A binder must solve a mixed chemical problem at this site on the surface-adhesin protein E-like domain-containing protein from Gemmatimonadota. Nonpolar side chains lie among polar ones on the target's strands, and the neighboring loops expose both an aromatic ring and backbone groups that need hydrogen-bond partners. Covering such a surface means replacing the water at each buried polar group while fitting closely around the rest. All structures and binding changes here came from a computational model that scored predicted interfaces, not from measurement.

Target sequence: MRAHHLLALLPLLAGASASAQTKGKSTAQPRWLEIGKTVVGNPVYLDRRTMTTKGGIITATLRVAFVKPVRTARGELTSSRTIIMVDCAKRELAVKENWYYHDEKANRVYEHKVVGQPGFAKAFEGSMQGVAVAHLCAR

Starting minibinder sequence: MDKELFNKFRGIAAQVLIAEDAQKPKAFKEFKKAYKELKGFKEAKKYAKEMKKIEKEIDKDEKKYKKKKKQ

A model of the two together, with the target as the first chain:
Amino acid sequence: MRAHHLLALLPLLAGASASAQTKGKSTAQPRWLEIGKTVVGNPVYLDRRTMTTKGGIITATLRVAFVKPVRTARGELTSSRTIIMVDCAKRELAVKENWYYHDEKANRVYEHKVVGQPGFAKAFEGSMQGVAVAHLCAR
Amino acid sequence: MDKELFNKFRGIAAQVLIAEDAQKPKAFKEFKKAYKELKGFKEAKKYAKEMKKIEKEIDKDEKKYKKKKKQ
């Protein structure tokens, strides 16, 4: 009996050579793909599980891990999640939703904002959404 | 006023909300520039009032944090 066989149940997720596997459950493609860093050095991750495309618009969830916690009078923020829509023809994005977390694993949310009327614009330079537009529209 | 300009303005406003702290001053500057382009569009005035309130809250929060560290 081998733990390797249990891990090999993930080849459907990998879609590539079984020899690309790693030890443990990390052989599955991770949900959060690091796609770059913001201008201040915070890594930006793309959620590959929930990304959709409709009518030329990509909807994606981004996660930013803060290398240094963001300090506020009410506590520290450790990460954010943002839902964006990307129009690669214009290389613009719209923000749909944003969360800031005290502790993302514990689902301790500092602030949650829903954008009622998302609007499309060019990304601010060095921003996480700029990293996402560059990554998603590279093709 | 052009619906496309207002769409862009809303996009810029939302990007200010998600901007990293070090980039927030530059982000507010971009918002104010976009607001000026809309001149007199009444729906944009509501966004400008809310954005000014948020800017003031950030300034107040920064002062409180600095006081807690002062020793």

The 71-residue binder had three helices, the first of which ran along the target's loop from Gln117 to Glu125. Each variant was compared with the parent sequence, meaning the best design up to that point.

N7V+A14V, both in helix 1, was predicted to bind more weakly. The binder's Asn7 had rested on the target's Gly119 and hydrogen-bonded to the Phe120 backbone, whereas valine, with no polar side-chain group, only grazed the loop. The binder's Val14 kept alanine's contact with the target's Val95 and added Val115, but the pose shifted. Either the missing bond or the extra bulk could have been responsible.

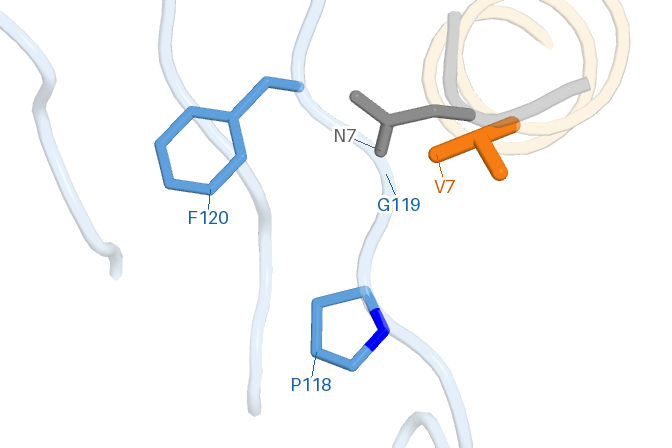
N7V beside the target's Pro118, Gly119 and Phe120, with the old side chain gray, the new one orange and target residues blue. The close-ups each come from a single predicted structure, whose polar contacts are dashed; a bond that most other predictions lack is treated as absent in the text.

For V16P+Y47H, the predicted effect was strongly negative. The binder's Val16 had packed against the target's Phe124, while Tyr47 in helix 3 had only brushed the target's Gln117. The variant could not be placed with confidence. Proline lacks the amide hydrogen that a helix needs, so distortion of helix 1 was a plausible cause.

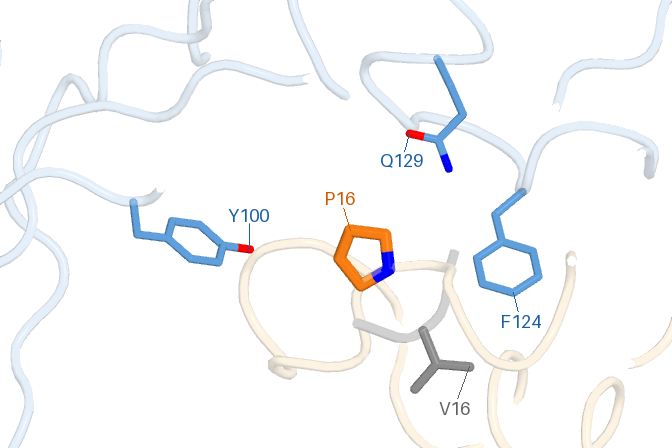
V16P laid onto the earlier design's pose, with the target's Tyr100, Phe124 and Gln129.

R10S+A14S was computed to be highly unfavorable. At binder position 10 in helix 1, serine kept arginine's hydrogen bond to the target's Gln117 backbone but lost its packing against that residue. Ser14 brought a hydroxyl up to the target's Val95 and Val115, whose side chains cannot hydrogen-bond, and the binder's Asn7 lost its bond to the loop. Reduced coverage and a poorly matched polar group may both have contributed.

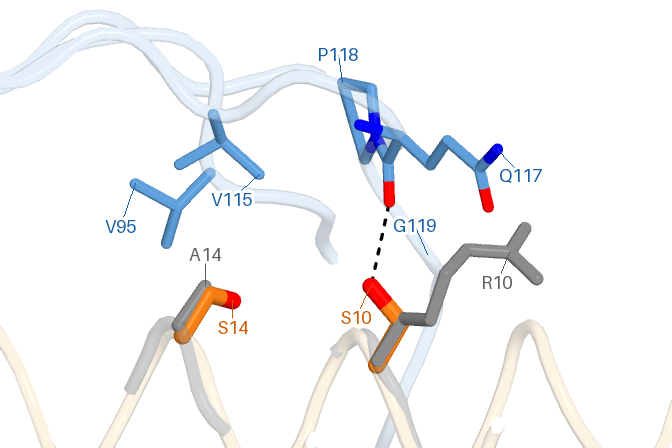
R10S+A14S with the target's Val95, Val115, Gln117, Pro118 and Gly119.

L17F+A27F was predicted to bind far more weakly. The backbone of the binder's Leu17 in helix 1 had hydrogen-bonded to the target's Tyr100, but Phe17 merely skimmed that residue and Lys113. In helix 2, Phe27 kept alanine's contact with the target's Phe124 and reached Ser127. The rings may have been too bulky for close seating, although no direct evidence of crowding emerged.

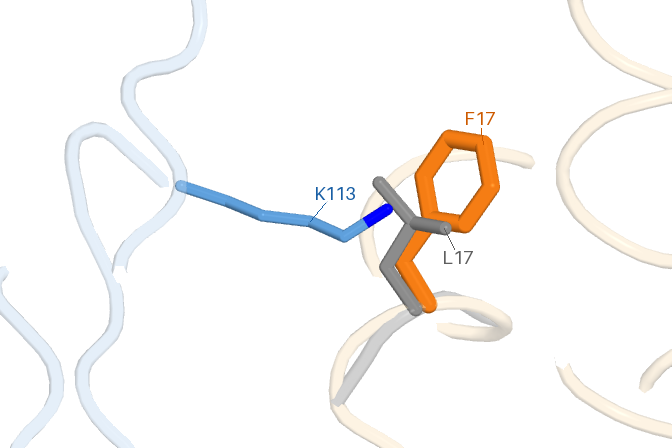
L17F near the target's Lys113.

The pair Q15F+K24F had a large negative predicted effect. From helix 1, the binder's Gln15 had hydrogen-bonded to the target's Lys122 and Phe124 backbones and to Gln129. Phenylalanine gained nonpolar contact with the target's Leu93, Val95 and Ala121 but could make none of those bonds, which probably left polar groups unsatisfied. In helix 2, Lys24 had scarcely reached the target's Tyr100, and its replacement found no lasting partner.

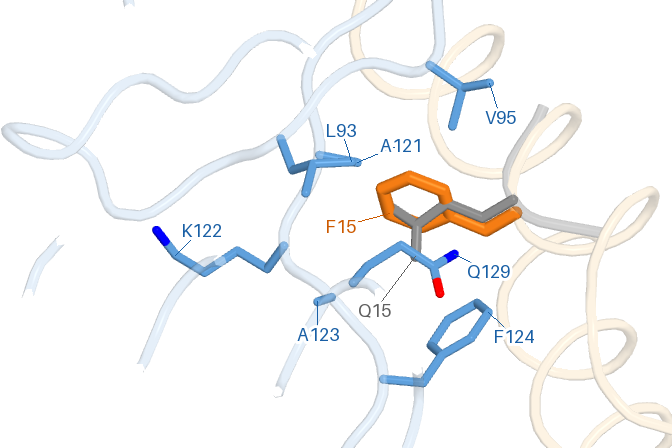
Q15F among the target's Leu93, Val95, Ala121, Lys122, Ala123, Phe124 and Gln129.

Weaker binding was predicted for I12V+Q23L. The binder's Val12 in helix 1 met the target's Phe124 as isoleucine had, and Leu23 in helix 2 retained glutamine's contact with the target's Val39 while adding Ser127. Farther off, the binder's Asp61 lost a hydrogen bond to the target's Ala73 backbone. The contacts at the mutated positions did not explain the decline.

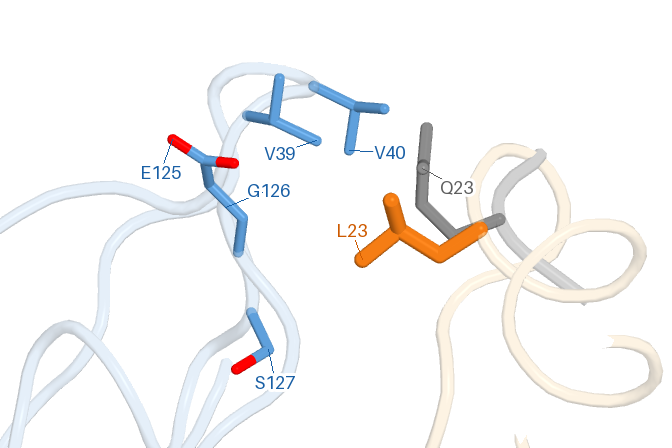
Q23L with the target's Val39, Val40, Glu125, Gly126 and Ser127.

G11I+D61I was computed to be very unfavorable, and no reliable pose was found. The binder's Gly11 in helix 1 had lain lightly against the target's Gly119, Phe120 and Ala121, where a branched side chain might obstruct a close approach. In helix 3, isoleucine also removed the carboxylate of Asp61, which had sat against the target's Thr72 and Ala73 and bonded to the latter's backbone.

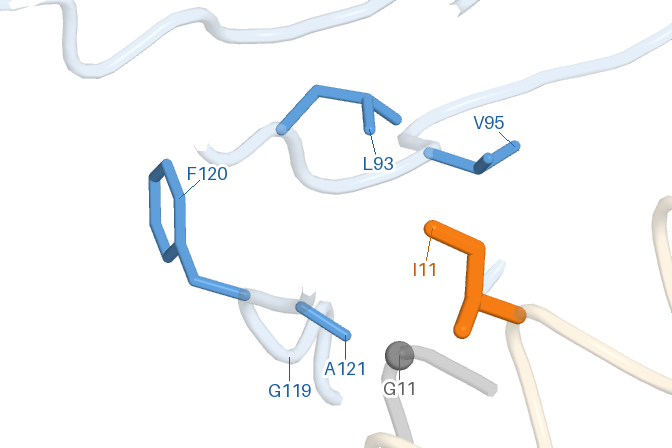
G11I laid onto the earlier design's pose, with the target's Leu93, Val95, Gly119, Phe120 and Ala121.

With R10Q+E30Q, the predicted effect was negative. The binder's Gln30 in helix 2 packed on the target's Phe124 just as glutamate had. Gln10, however, hardly reached the target's Gln117, forfeiting arginine's packing and backbone bond, and the binder's Asn7 traded its bond to the target's Phe120 for one to Pro118. A shorter, neutral side chain seemed less able to hold this end of the loop.

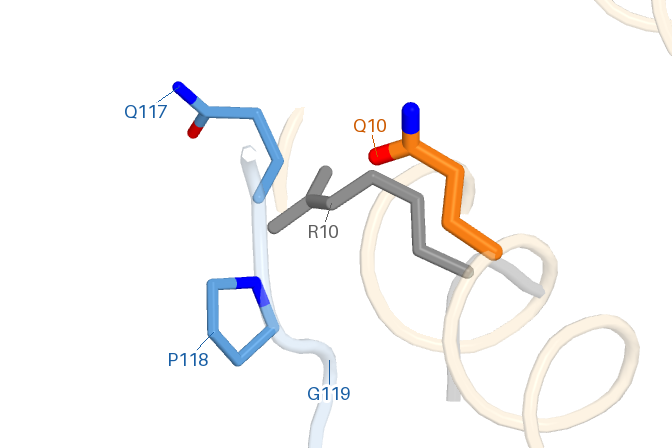
R10Q beside the target's Gln117, Pro118 and Gly119.

Much weaker binding was predicted for I18Q+D21V. The binder's Ile18 in helix 1 had nestled among the target's Thr82, Val95, Asn98, Met128 and Gln129, of which glutamine kept only Val95 and Asn98. At the start of helix 2, Val21 lost aspartate's faint contact with the target's Val70. The likelier cost was placing an amide in a partly nonpolar recess without a compensating hydrogen bond.

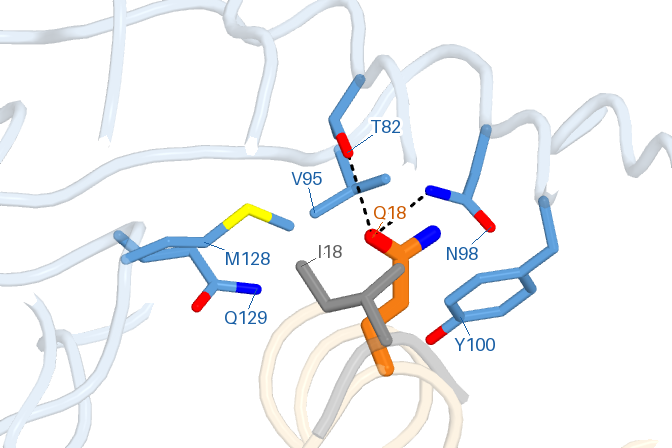
I18Q with the target's Thr82, Val95, Asn98, Tyr100, Met128 and Gln129.

F6W+V16T, both in helix 1, was predicted to bind more tightly and became the parent sequence. The binder's Phe6 had made no steady contact, while the larger tryptophan just reached the target's Gln117. Thr16, similar to valine in shape but more polar, touched the target's Phe124 more lightly. The binder's Asn7 gained packing on the target's Phe120, suggesting better seating against the loop, though neither mutation could be credited alone. The bond from the binder's Leu17 to the target's Tyr100 disappeared, so it was apparently dispensable.

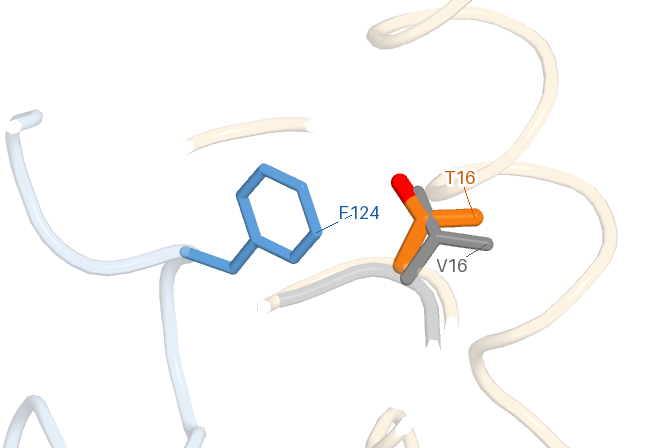
V16T next to the target's Phe124.

N7S+E62K left predicted binding essentially unchanged and was not kept. The binder's Ser7 gave up asparagine's packing but still hydrogen-bonded to the target's Phe120 backbone, now through its own backbone as well. Position 62 in helix 3 had no steady partner before or after. A new salt bridge between the binder's Glu4 and the target's Lys90 brought no evident net gain.

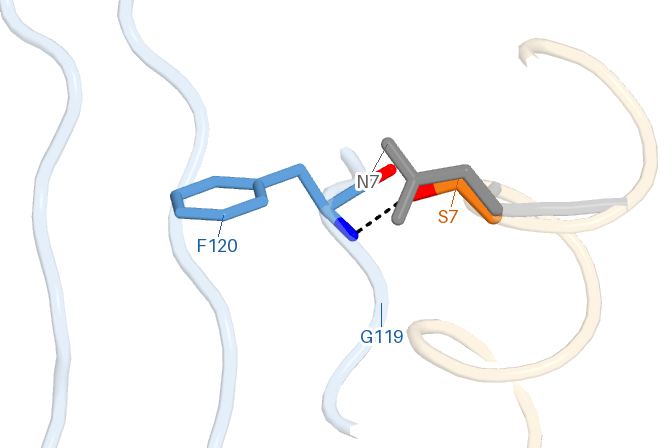
N7S with the target's Gly119 and Phe120, the old binder laid onto the new pose.

The predicted effect of M1N+I12V was positive, and both mutations joined the parent sequence. The binder's first residue stayed clear of the target, and Val12 preserved the contact with the target's Phe124. In helix 3, the binder's Glu57 gained a salt bridge to the target's Lys113, while some packing elsewhere was lost. That bridge may have helped, but its link to the mutations was unclear. I12V had also appeared in an unfavorable pair, so its effect could not be read apart from its context.

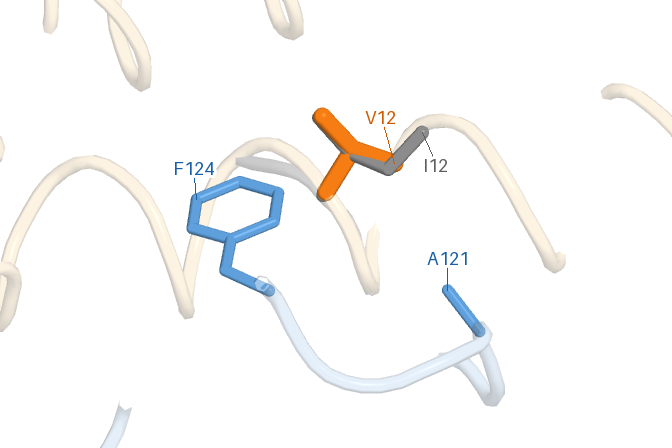
I12V with the target's Ala121 and Phe124.

R10V+G11E was computed to be strongly unfavorable, with no dependable pose. In the parent sequence, the binder's Arg10 bonded to the target's Gln117 and Pro118 backbones and lay against Gln117 and Gly119. Valine's side chain could supply neither the reach nor the donors. Glutamate at position 11 probably added to the problem by forcing a charge into the narrow space beside the target's loop.

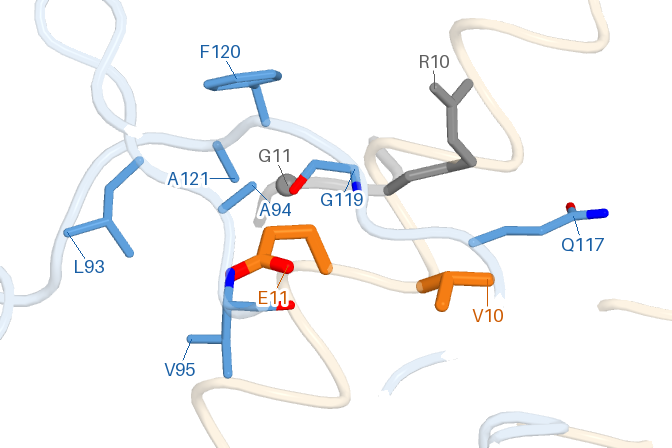
R10V+G11E with the target's Leu93, Ala94, Val95, Gln117, Gly119, Phe120 and Ala121.

No appreciable change was predicted for E30I+K39M, both in helix 2, and the parent sequence stood. The binder's Ile30 met the target's Phe124 as glutamate had, and neither residue at binder position 39 engaged the target. Glutamate's aliphatic stem may already have provided what the ring needed.

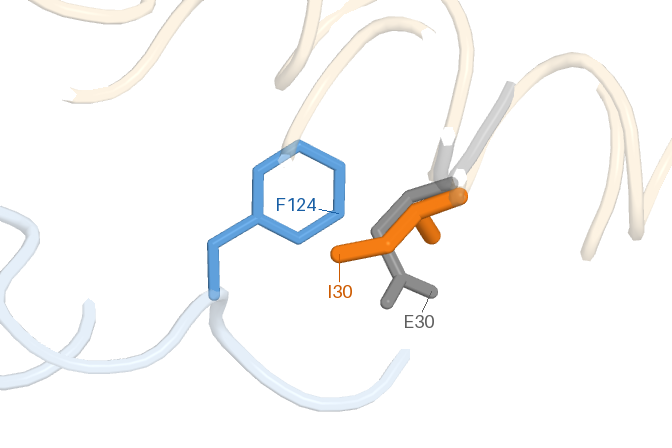
E30I beside the target's Phe124.

N7S+R10K was computed to be about neutral and was likewise set aside. The binder's Ser7 again bonded to the target's Phe120 backbone. Lys10 lost arginine's bond to the target's Pro118 and its packing on Gln117, but kept the Gln117 backbone bond and the Gly119 contact. A long, positively charged donor thus appeared sufficient.

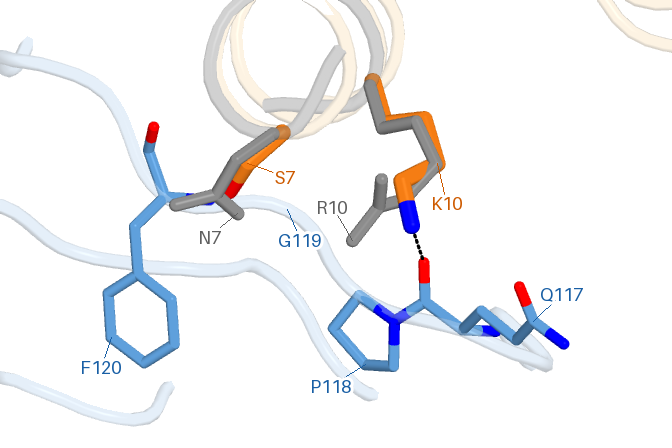
N7S+R10K with the target's Gln117, Pro118, Gly119 and Phe120.

N7S+E30I was predicted to bind more weakly. The binder's Ile30 still touched the target's Phe124, and Ser7 still bonded to the Phe120 backbone, though without asparagine's packing or the additional backbone-to-backbone bond seen earlier. The pose shifted, breaking the salt bridge from the binder's Glu57 to the target's Lys113. Each mutation had been tolerated in other pairs, so their combination may have loosened the fit.

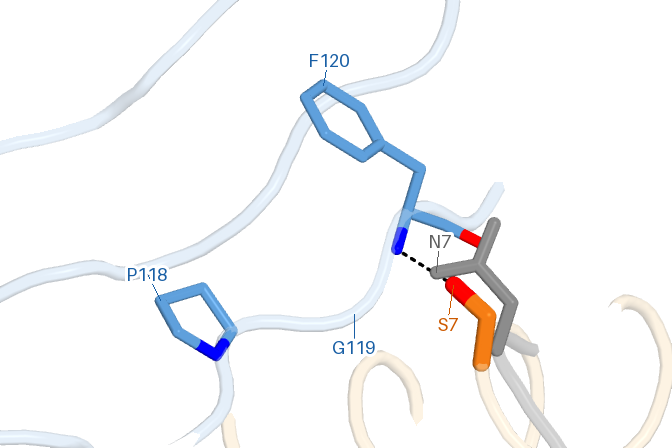
N7S near the target's Pro118, Gly119 and Phe120.

G11L+K68D had a negative predicted effect. Unlike glycine, the binder's Leu11 reached the target's Leu93 and Ala94, and it pressed on Ala121. In helix 3, Asp68 exchanged lysine's faint contacts with the target's Val70 and Arg71 for packing on Thr72 and a bond to the Ala73 backbone. Meanwhile the binder lost Asn7's packing on the target's Phe120, Ala27's on Phe124, and Lys26's salt bridge to Glu125. Leucine could therefore be accommodated, but perhaps only by easing the binder off the loop.

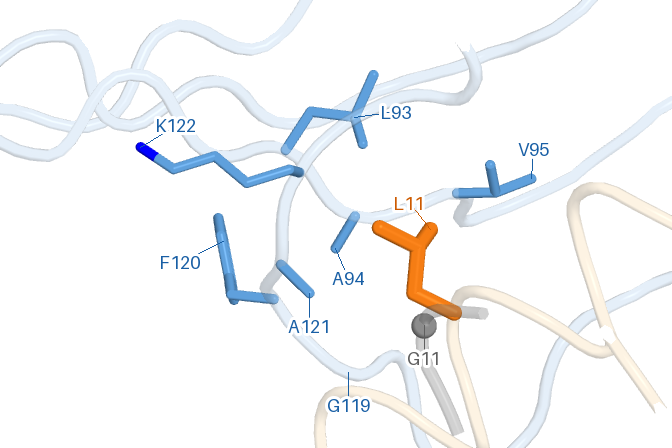
G11L with the target's Leu93, Ala94, Val95, Gly119, Phe120, Ala121 and Lys122.

W6R+I18S was predicted to bind far more weakly. The binder's Arg6 lost tryptophan's light contact with the target's Gln117. Ser18 stayed against the target's Asn98 and added hydrogen bonds to Gln129 and, through its backbone, Tyr100. However, the binder's Arg10 lost its bonds to the loop backbone, bonding instead to the side chain of the target's Gln117. The new polar contacts apparently did not repay that rearrangement and the loss of nonpolar bulk.

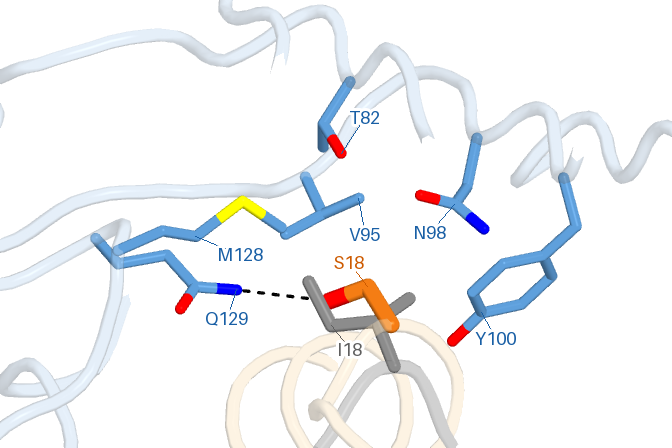
I18S with the target's Thr82, Val95, Asn98, Tyr100, Met128 and Gln129.

The best design overall carried M1N+F6W+I12V+V16T. It had a confidently modelled interface and was predicted to bind far more tightly than the starting binder.

Final sequence: NDKELWNKFRGVAAQTLIAEDAQKPKAFKEFKKAYKELKGFKEAKKYAKEMKKIEKEIDKDEKKYKKKKKQ

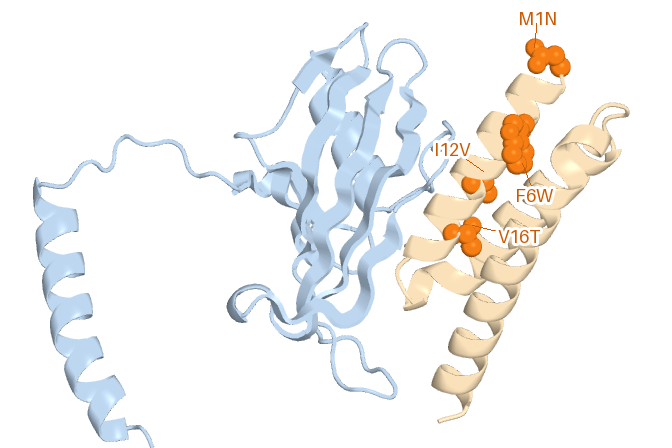
The final complex, with the target pale blue, the binder pale orange and side chains that differ from the start as orange spheres.

Because mutations came in pairs, preferences at single positions remained inferences. The predictions chiefly favored hydrogen bonding from helix 1 to the target's loop backbone: asparagine at binder position 7 for Phe120, with serine a less dependable substitute; arginine or lysine at 10 for Gln117; and glutamine at 15 for Lys122 and Phe124. They also favored glycine at binder position 11, alanine at 14 against the target's Val95, and nonpolar isoleucine at 18 beside Asn98.

The target's Phe124 was best served by modest side chains, with the binder's Val12, Ala27 and Glu30 around it and Thr16 nearby, in a design that also carried Trp6. At the edges, the binder's Glu20 hydrogen-bonded to the target's Thr38 and Asn42, while its Lys26 and Glu57 paired with the target's Glu125 and Lys113. The predictions argued against proline within helix 1, bulk or charge at binder position 11, polar replacements at 18, added aromatic rings at 17 and 27, and trading the hydrogen-bond donors at 7, 10 or 15 for nonpolar side chains.